# Swapping side chains in a nanobody against a Mytilus sequestosome-1-like protein

The target is a sequestosome-1-like protein from Mytilus, possibly a single domain of it: MSLTVKAFLVKKGEEKREIRRFSVPADVSTSFSHLQEKILETYPSLKQGNFNLFWTDPDGDQIAFSTDKELTEALGFVENGVFKIKIKETKREDCEQEK

The starting nanobody, numbered sequentially like the target: QVQLVESGGGLVQAGDSLRLSCAASGRSLDSFIIAWFRQAPGKEREFVAAINVLLDRTYYADSVRGRFTISKDNAKNTVNLRMNSLKSEDTAIYYCAAIAPFALRRAIKSGTDAYWGQGTQVTVSS

A model of the two together, with the target as the first chain:
């Protein structure tokens, strides 16, 4: 038994989203670190630590999550076996601050 | 690959108490909601109670709220259902289920997307 994840990657400065699906086994579905690993495998352009994850609650709000408990909370709202998440790439270091 | 074994069923009198236990063999249950369902003859399987250990939350059907208590025994790694003030309408086969959090709504509605035990009979005579 597995969870289907539908991920929407929005890169900075781009209007179009890169949408991909992948599966997560049920016995690791509450592991945030496992989800991060699957995202990095699915989107090779992403680097660990350079993106944030969000889900949309019933009120229409985008809710950030970054822990097992927050992920587990989000999964309780899944109704059709598809967990939809938004991936927002974070800003890399400023050129003025970097070598 | 979750194998569940229920125990504690039997024949009791109305007003009695009974404790059911659900034990897992195989993989860890930490990622699952552990739930009890029941099915009386000629009726559809219905939700009774569930526990989400990770979120420290319990859930009860209205028909058992206040009479039944679900809990986890960490020492024995079992999930227990204490049934107090039993009534003849509680007579059923009781099933333990392991449900991924993302599948809870479908498991309650249709019994799909869950790992099921074989069931234990509870009979309440009056």
């Amino acid at each position: 038994m597995s969870l289907t994840v539908k991920a929407f990657l929005v890169k900075k400065g781009e209007e179009k989203r890169e949408i991909r699906r992948f599966s997560v086994p049920a016995d690791v579905s509450t592991s945030f670190s496992h989800l991060q690993e699957k995202i990095l495998e699915t989107y090779p352009s992403l680097k660990q630590g350079n993106f944030n994850l969000f889900w949309t609650d019933p009120d229409g709000d985008q809710i950030a999550f970054s822990t097992d408990k927050e992920l587990t909370e989000a999964l309780g709202f899944v109704e059709n076996g598809v967990f939809k998440i938004k991936i927002k790439e974070t800003k890399r270091e400023d050129c003025e601050q970097e070598k | 690959q979750v194998q569940l074994v229920e125990s504690g069923g039997g024949l009791v009198q109305a007003g009695d108490s009974l404790r059911l236990s659900c034990a897992a063999s195989g993989r860890s249950l930490d990622s699952f909601i552990i739930a009890w369902f029941r099915q009386a003859p000629g009726k559809e399987r219905e939700f009774v109670a569930a526990i989400n250990v990770l979120l420290d939350r319990t859930y009860y059907a209205d028909s058992v709220r206040g009479r039944f208590t679900i809990s986890k025994d960490n020492a024995k790694n079992t999930v227990n259902l204490r049934m107090n003030s039993l009534k003849s309408e509680d007579t059923a086969i009781y099933y333990c289920a392991a449900i991924a959090p993302f599948a809870l709504r479908r498991a309650i509605k249709s019994g799909t997307d869950a790992y099921w035990g074989q069931g234990t009979q509870v009979t309440v005579s009056s």

Every structure and binding effect here is computed, not measured.

## Step 1: P101E and R105G

In the starting nanobody, our first baseline, CDR3's Pro101 rests on target Thr30 and Thr72, and Arg105 on target Glu79. Is binding preserved, improved or reduced by these swaps?

Prediction: Reduced, so the baseline stands. Glu101 lies against target Thr72, Leu75 and Gly76, Gly105 makes no lasting contact, and the binder's Phe102 loses target Leu75. A charge on this uncharged patch may be costly, as may a looser loop.

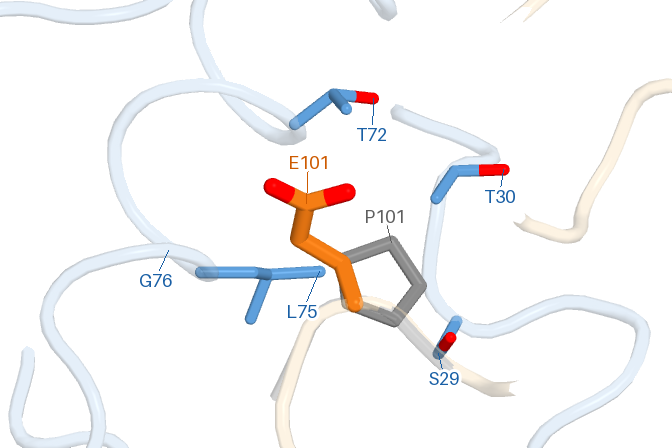
P101E beside target Thr30, Thr72, Leu75 and Gly76, with the old side chain gray, the new one orange and target residues blue. Only one of the repeated predictions is pictured each time, with dashes for its possible hydrogen bonds; the text counts only contacts that most of the models share.

## Step 2: R57M and R105H

Arg57 in CDR2 forms a salt bridge with target Glu73, while Arg105 leans on target Glu79. Is binding lost when both are swapped?

Prediction: Yes, binding declines, and the baseline stays. His105 keeps target Glu79 and hydrogen-bonds to the backbone of target Val78, but Met57 finds no steady partner. The missing salt bridge probably outweighs the new bond.

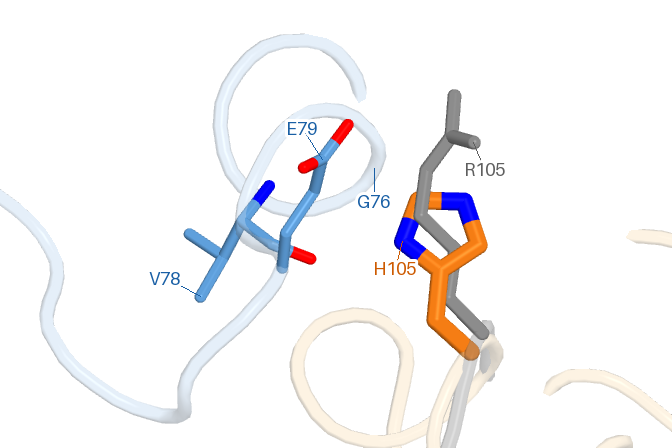
R105H near target Gly76, Val78 and Glu79.

## Step 3: R27M, F102L, R105Y and D113N

Arg27 in CDR1 pairs with target Asp27. In CDR3, Phe102 nestles among target Met1, Ser2, Leu3, Ala26, Ser29, Leu75 and Val78, Arg105 touches target Glu79, and Asp113 meets target Met1. Are these swaps harmful or helpful?

Prediction: Very harmful, and none is kept. No reliable binding arrangement emerges. Leucine may underfill Phe102's largely hydrophobic pocket, though the other swaps could share the blame.

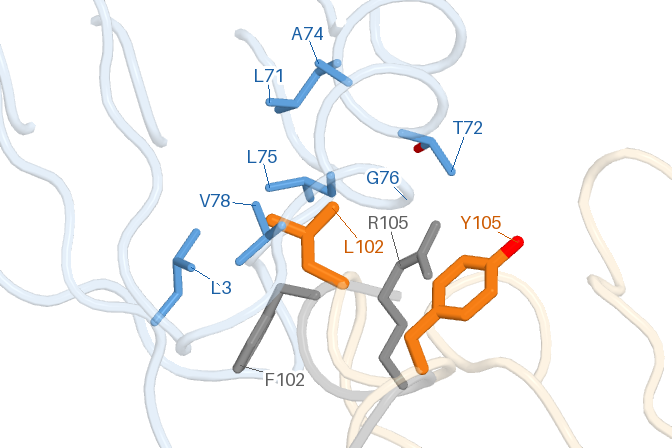
F102L and R105Y overlaid on the baseline pose, near target Leu3, Leu75, Gly76 and Val78.

## Step 4: S31F, L54Q, L55Y and P101M

CDR1's Ser31 hydrogen-bonds to the backbone of target Asp27. CDR2's Leu54 and Leu55 join Pro101 around target Thr72, with Leu55 also reaching target Lys69 and Pro101 target Thr30. Would these swaps be worth keeping?

Prediction: No, binding declines steeply, and the complex cannot be modelled with confidence. Larger or more polar side chains may spoil a close fit against the target's helix.

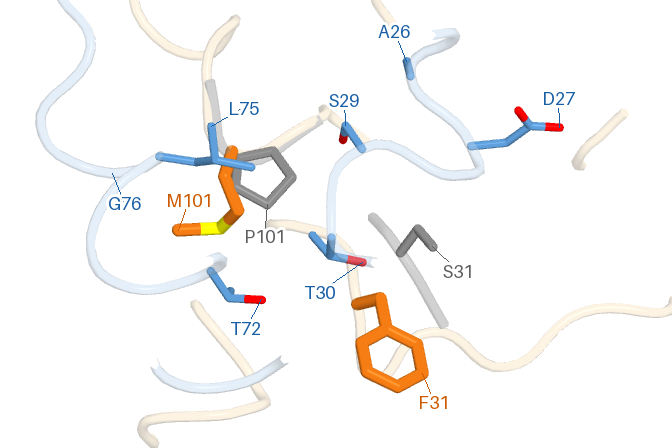
P101M and S31F with target Asp27, Thr30, Thr72 and Leu75.

## Step 5: A100P and D113F

In CDR3, Ala100 only grazes target Ala26 and Ser29, and Asp113 lies against target Met1. Do these swaps preserve, improve or reduce binding?

Prediction: They improve it, and both enter the baseline. Pro100 settles against target Met1 and Ala26, while Phe113 keeps the Met1 contact. Proline may brace the loop, and phenylalanine plausibly suits methionine better than a carboxylate does. Neither is tested alone.

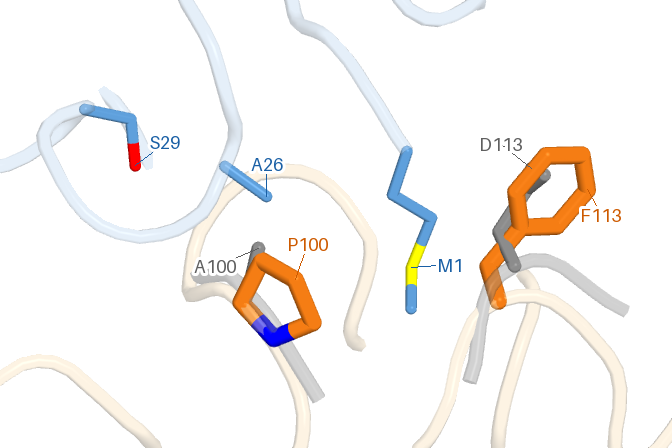
A100P and D113F beside target Met1, Ala26 and Ser29.

## Step 6: S31I and F32Y

In this baseline, Ser31 merely brushes target Asp27 and Thr30, while its CDR1 neighbor Phe32 rests on that aspartate. Is binding lost with these swaps?

Prediction: No, it is gained, and both are carried forward. Ile31 and Tyr32 each press against target Asp27, although the binder loses Arg27's salt bridge and Phe113's hold on target Met1. Fuller packing by CDR1 may more than repay those losses.

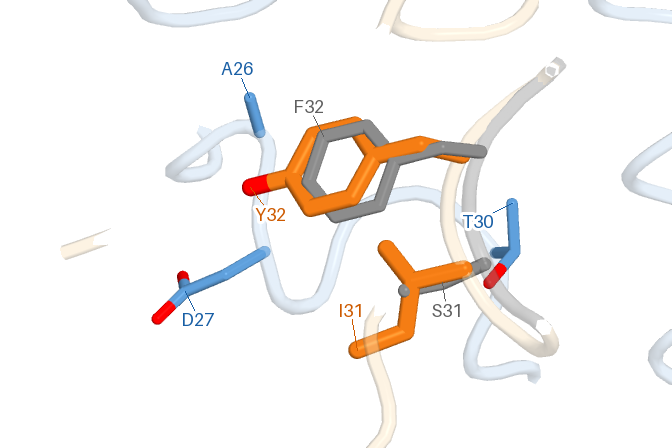
S31I and F32Y near target Ala26, Asp27 and Thr30.

## Step 7: L55Q and F113I

Leu55 spans target Lys69, Thr72 and Glu73, whereas Phe113 now hardly reaches target Met1. Does this pair harm or help the complex?

Prediction: It does great harm and is dropped. Gln55 hydrogen-bonds to the backbone of target Lys69 and still touches target Thr72 and Glu73. Ile113 stays marginal, and Arg27 regains its salt bridge. These contacts do not explain the decline, though burying a polar amide in place of leucine may be costly.

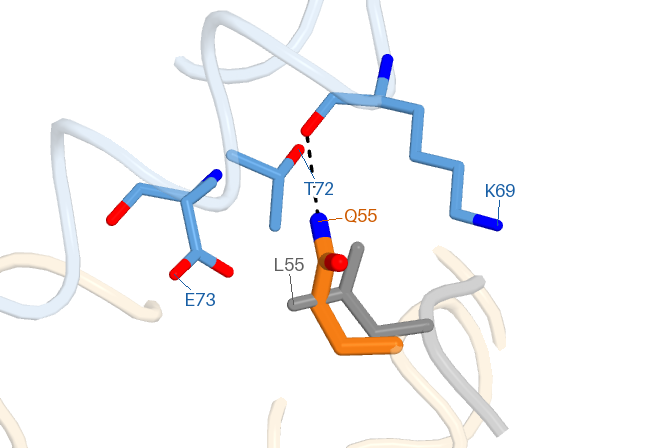
L55Q against target Lys69, Thr72 and Glu73.

## Step 8: P100L, F102I, R105F and A114F

All these positions lie in CDR3. Pro100 sits on target Met1 and Ala26, Phe102 fills its pocket, Arg105 now forms a salt bridge with target Glu79, and Ala114 skims target Met1. Would this set be worth adopting?

Prediction: No, binding falls sharply, with no dependable placement on the target. Losing the proline's stiffness and the aromatic ring at 102 may undo the loop's fit, whatever hydrophobic bulk is added nearby.

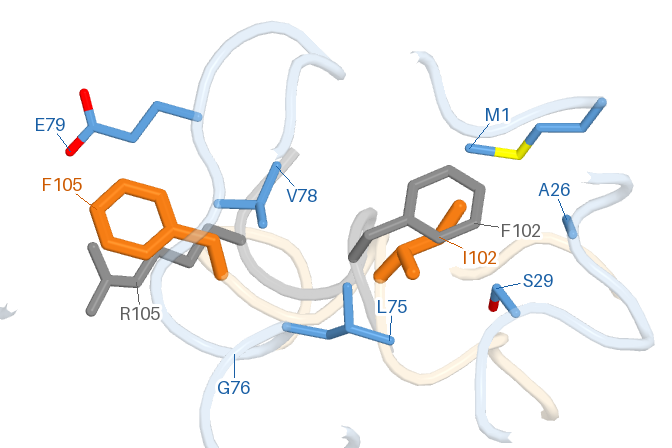
F102I and R105F among target Ala26, Ser29, Leu75, Val78 and Glu79.

## Step 9: N52L, A103L, R106Q and I108T

CDR2's Asn52 grazes target Thr72. In CDR3, Arg106 brushes target Glu79, Asn80 and Gly81, while Ala103 and Ile108 have no steady partners. Is binding preserved, improved or reduced?

Prediction: Improved, and the whole set joins the baseline. Leu52 meets target Thr72 and Leu103 meets target Met1, while Gln106 and Thr108 make no lasting contact. Arg27 recovers its salt bridge, Phe102 regains target Met1, and the binder's Leu104 reaches target Gly76. Arg105 loses its salt bridge, and the binder's Tyr115 leaves target Met1. Added nonpolar packing probably drives the gain, but no single swap can take the credit.

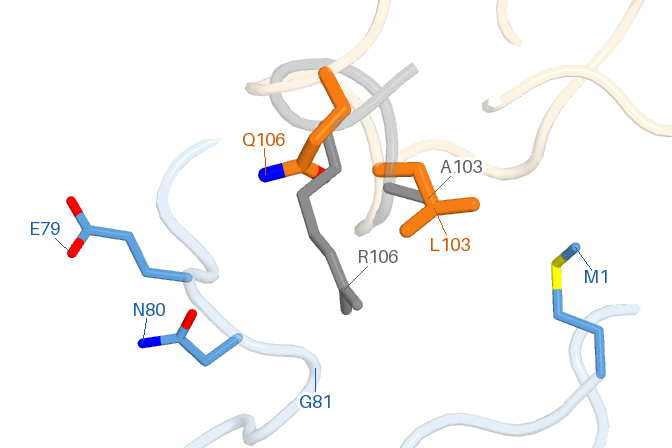
R106Q and A103L with target Met1, Glu79, Asn80 and Gly81.

## Step 10: R27P and L55F

Arg27 lies along target Asp27 and pairs with its charge, and Leu55 covers target Lys69, Thr72 and Glu73. Is binding lost here?

Prediction: Yes, heavily, so the baseline holds. Pro27 has no steady contact. Phe55 keeps leucine's partners, but Leu52 loses target Thr72, Leu54 loses target Asp68, and Phe102 loses target Met1. Arg105's salt bridge returns. The bulkier ring may pry CDR2 from the helix, compounding the loss of Arg27.

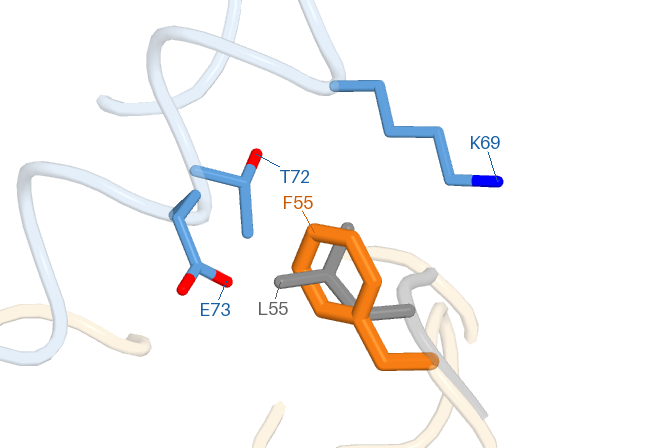
L55F beside target Lys69, Thr72 and Glu73.

## Step 11: Y32I and L55F

Tyr32 has no consistent target contact in this baseline, and Leu55 still lies across the helix from target Lys69 to Glu73. Is this pairing harmful or helpful?

Prediction: Strongly harmful, and it is set aside. Ile32 reaches target Thr72, but Phe55 retains only target Lys69. Arg105 bridges to target Glu79 and Ala114 meets target Met1, while Ile31 slips off target Asp27. Leu52 and Leu54 lose the same contacts as in step 10, suggesting that Phe55 crowds its neighbors.

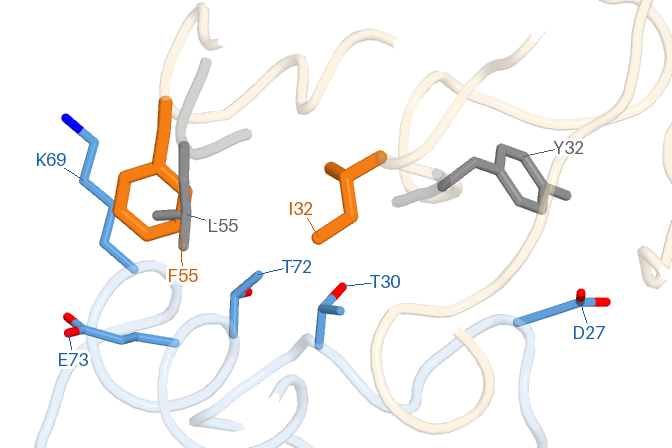
L55F and Y32I near target Thr30, Lys69, Thr72 and Glu73.

## Step 12: R27W, F102T, L104F and Y115N

Arg27 holds target Asp27, Phe102 occupies its pocket, Leu104 covers target Gly76, and Tyr115 has no steady partner. Would these swaps be worth keeping?

Prediction: No, binding is far weaker, and no credible complex forms. Threonine is probably too small and polar for the pocket, and tryptophan cannot supply arginine's charge.

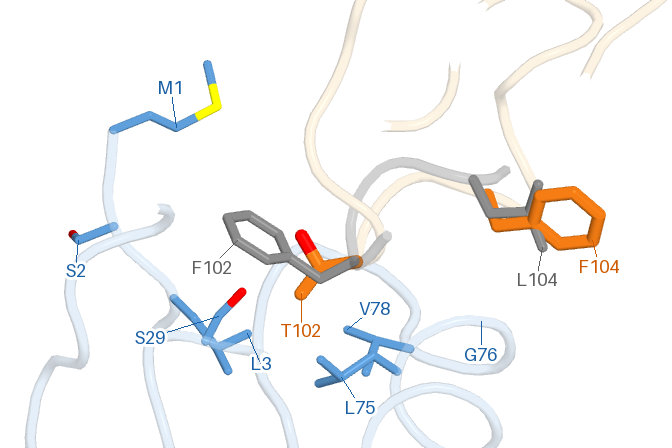
F102T and L104F among target Met1, Leu3, Leu75, Gly76 and Val78.

## Step 13: I31T, I34M, S110P and T112L

Ile31 rests on target Asp27. Ile34 in CDR1, and Ser110 and Thr112 in CDR3, make no regular contact. Is binding preserved, improved or reduced by this set?

Prediction: Reduced, leaving the baseline unchanged. Thr31 only skims target Asp27 and Thr30, and the other new residues remain without steady partners. Thinner packing at 31 may be responsible, although the others could alter loop shape.

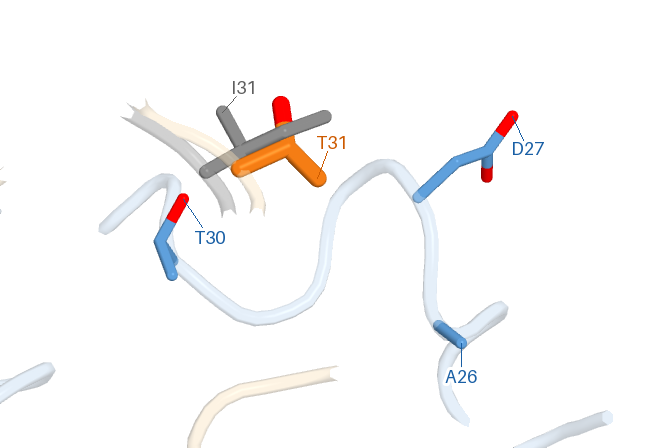
I31T beside target Ala26, Asp27 and Thr30.

## Step 14: I31V and L55R

Ile31 touches target Asp27, and Leu55 touches target Lys69, Thr72 and Glu73. Is binding lost with valine and arginine in their places?

Prediction: Yes, by a wide margin, and neither is kept. The nanobody shifts. Arg55 forms a salt bridge with target Glu73 and reaches target Gly76 and Phe77, while Val31 moves to target Thr30 and Thr72. Arg27 trades target Asp27 for target Asp68 and Thr30, and the binder's Asp30 meets target Lys69. Leu52 loses target Thr72, and Leu54 target Asp68. The new charge pairs apparently cannot replace the leucines' fit.

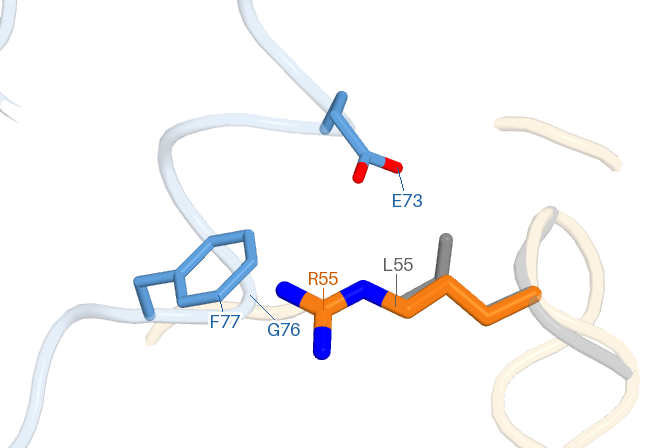
L55R near target Glu73, Gly76 and Phe77, with the baseline binder overlaid on the variant's pose.

## Step 15: R57L and L103P

Arg57 pairs with target Glu73, and Leu103 lies against target Met1. Do these swaps harm or help?

Prediction: They harm binding severely and are discarded. The nanobody has no convincing position on the target. As in step 2, position 57 loses its charge, and proline may also distort the backbone next to Phe102.

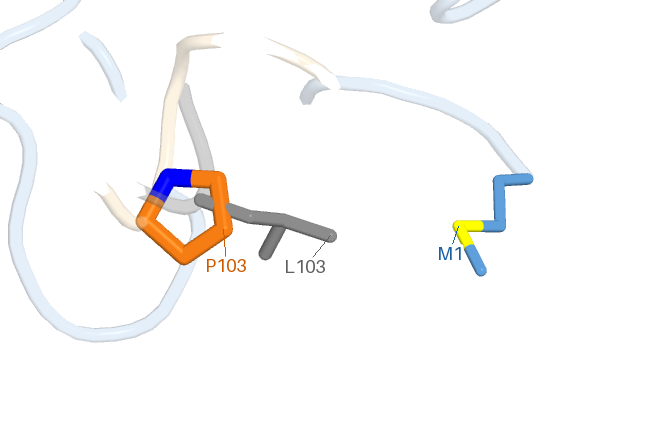
L103P beside target Met1.

## Step 16: L54R and P101R

Leu54 lies over target Asp68, Lys69 and Thr72, and Pro101 sits against target Thr30 and Thr72. Would arginines here be worth adopting?

Prediction: No, binding drops greatly, and the docking is uncertain. Despite nearby acidic residues, the snug space around target Thr72 probably cannot house long, charged side chains.

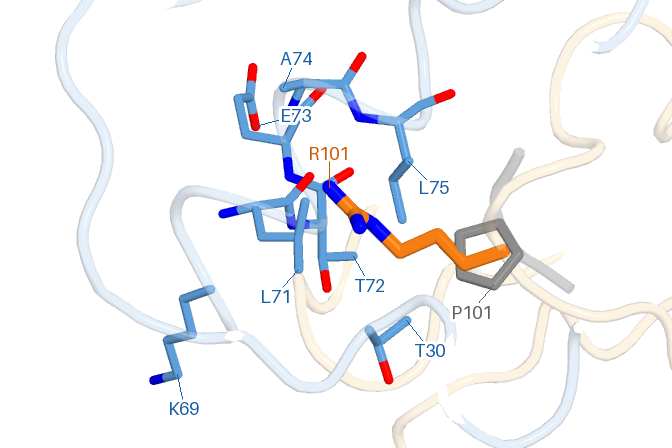
P101R overlaid on the baseline pose, near target Thr30, Thr72, Glu73 and Leu75.

## Step 17: F102L, L104F, R105L and Y115R

Phe102 fills its pocket, Leu104 rests on target Gly76, Arg105 skirts target Gly76 through Glu79, and Tyr115 lacks a steady contact. Is binding preserved, improved or reduced?

Prediction: Greatly reduced, with no trustworthy pose, so the baseline remains. Every variant lacking Phe102 fares this way, which suggests the pocket needs its ring, although that position is never swapped alone.

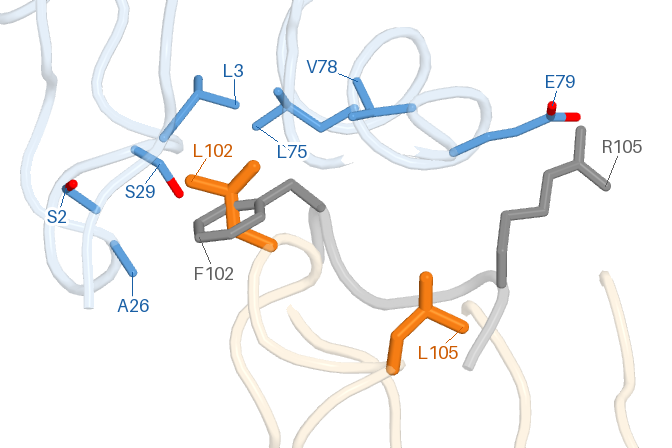
F102L and R105L among target Leu3, Ala26, Leu75, Val78 and Glu79.

## What this target wants from a binder

The best design is the baseline from step 9, carrying S31I, F32Y, N52L, A100P, A103L, R106Q, I108T and D113F. It has a confidently modelled interface and is predicted to bind far better than the starting nanobody.

Its sequence: QVQLVESGGGLVQAGDSLRLSCAASGRSLDIYIIAWFRQAPGKEREFVAAILVLLDRTYYADSVRGRFTISKDNAKNTVNLRMNSLKSEDTAIYYCAAIPPFLLRQATKSGTFAYWGQGTQVTVSS

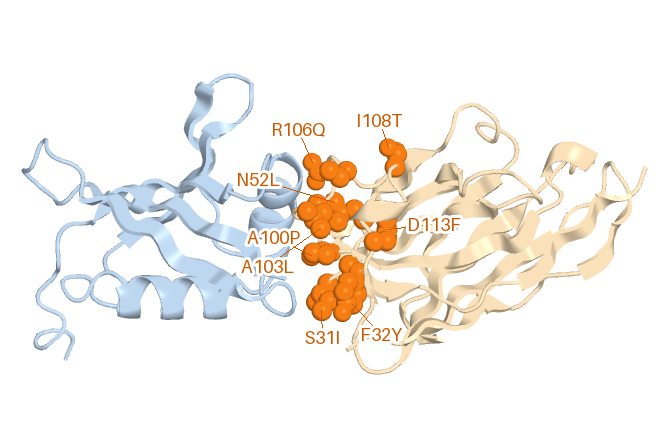
The whole final complex, with the target pale blue, the binder pale orange and side chains that differ from the start as orange spheres.

The predictions favor an aromatic anchor, Phe102, in the pocket lined by target Met1, Leu3, Ala26, Leu75 and Val78. Around it they favor compact prolines at binder positions 100 and 101, with Leu103 on target Met1 and Leu104 on target Gly76. The target's helix around Thr72 appears to suit leucines at binder positions 52, 54 and 55. At the edges, the preferred designs keep Arg57 opposite target Glu73, and Arg27 and the nonpolar Ile31 by target Asp27. Arg105's salt bridge seems dispensable, although no variant replacing that arginine does well.

The predictions disfavor smaller side chains at 102, long or charged ones at 101, removal of the charge at 27 or 57, and polar, charged or aromatic replacements for Leu55. Because swaps always come in groups, these preferences are inferences, but added hydrogen bonds and salt bridges repeatedly fail to rescue predicted binding when the close nonpolar fit is disturbed.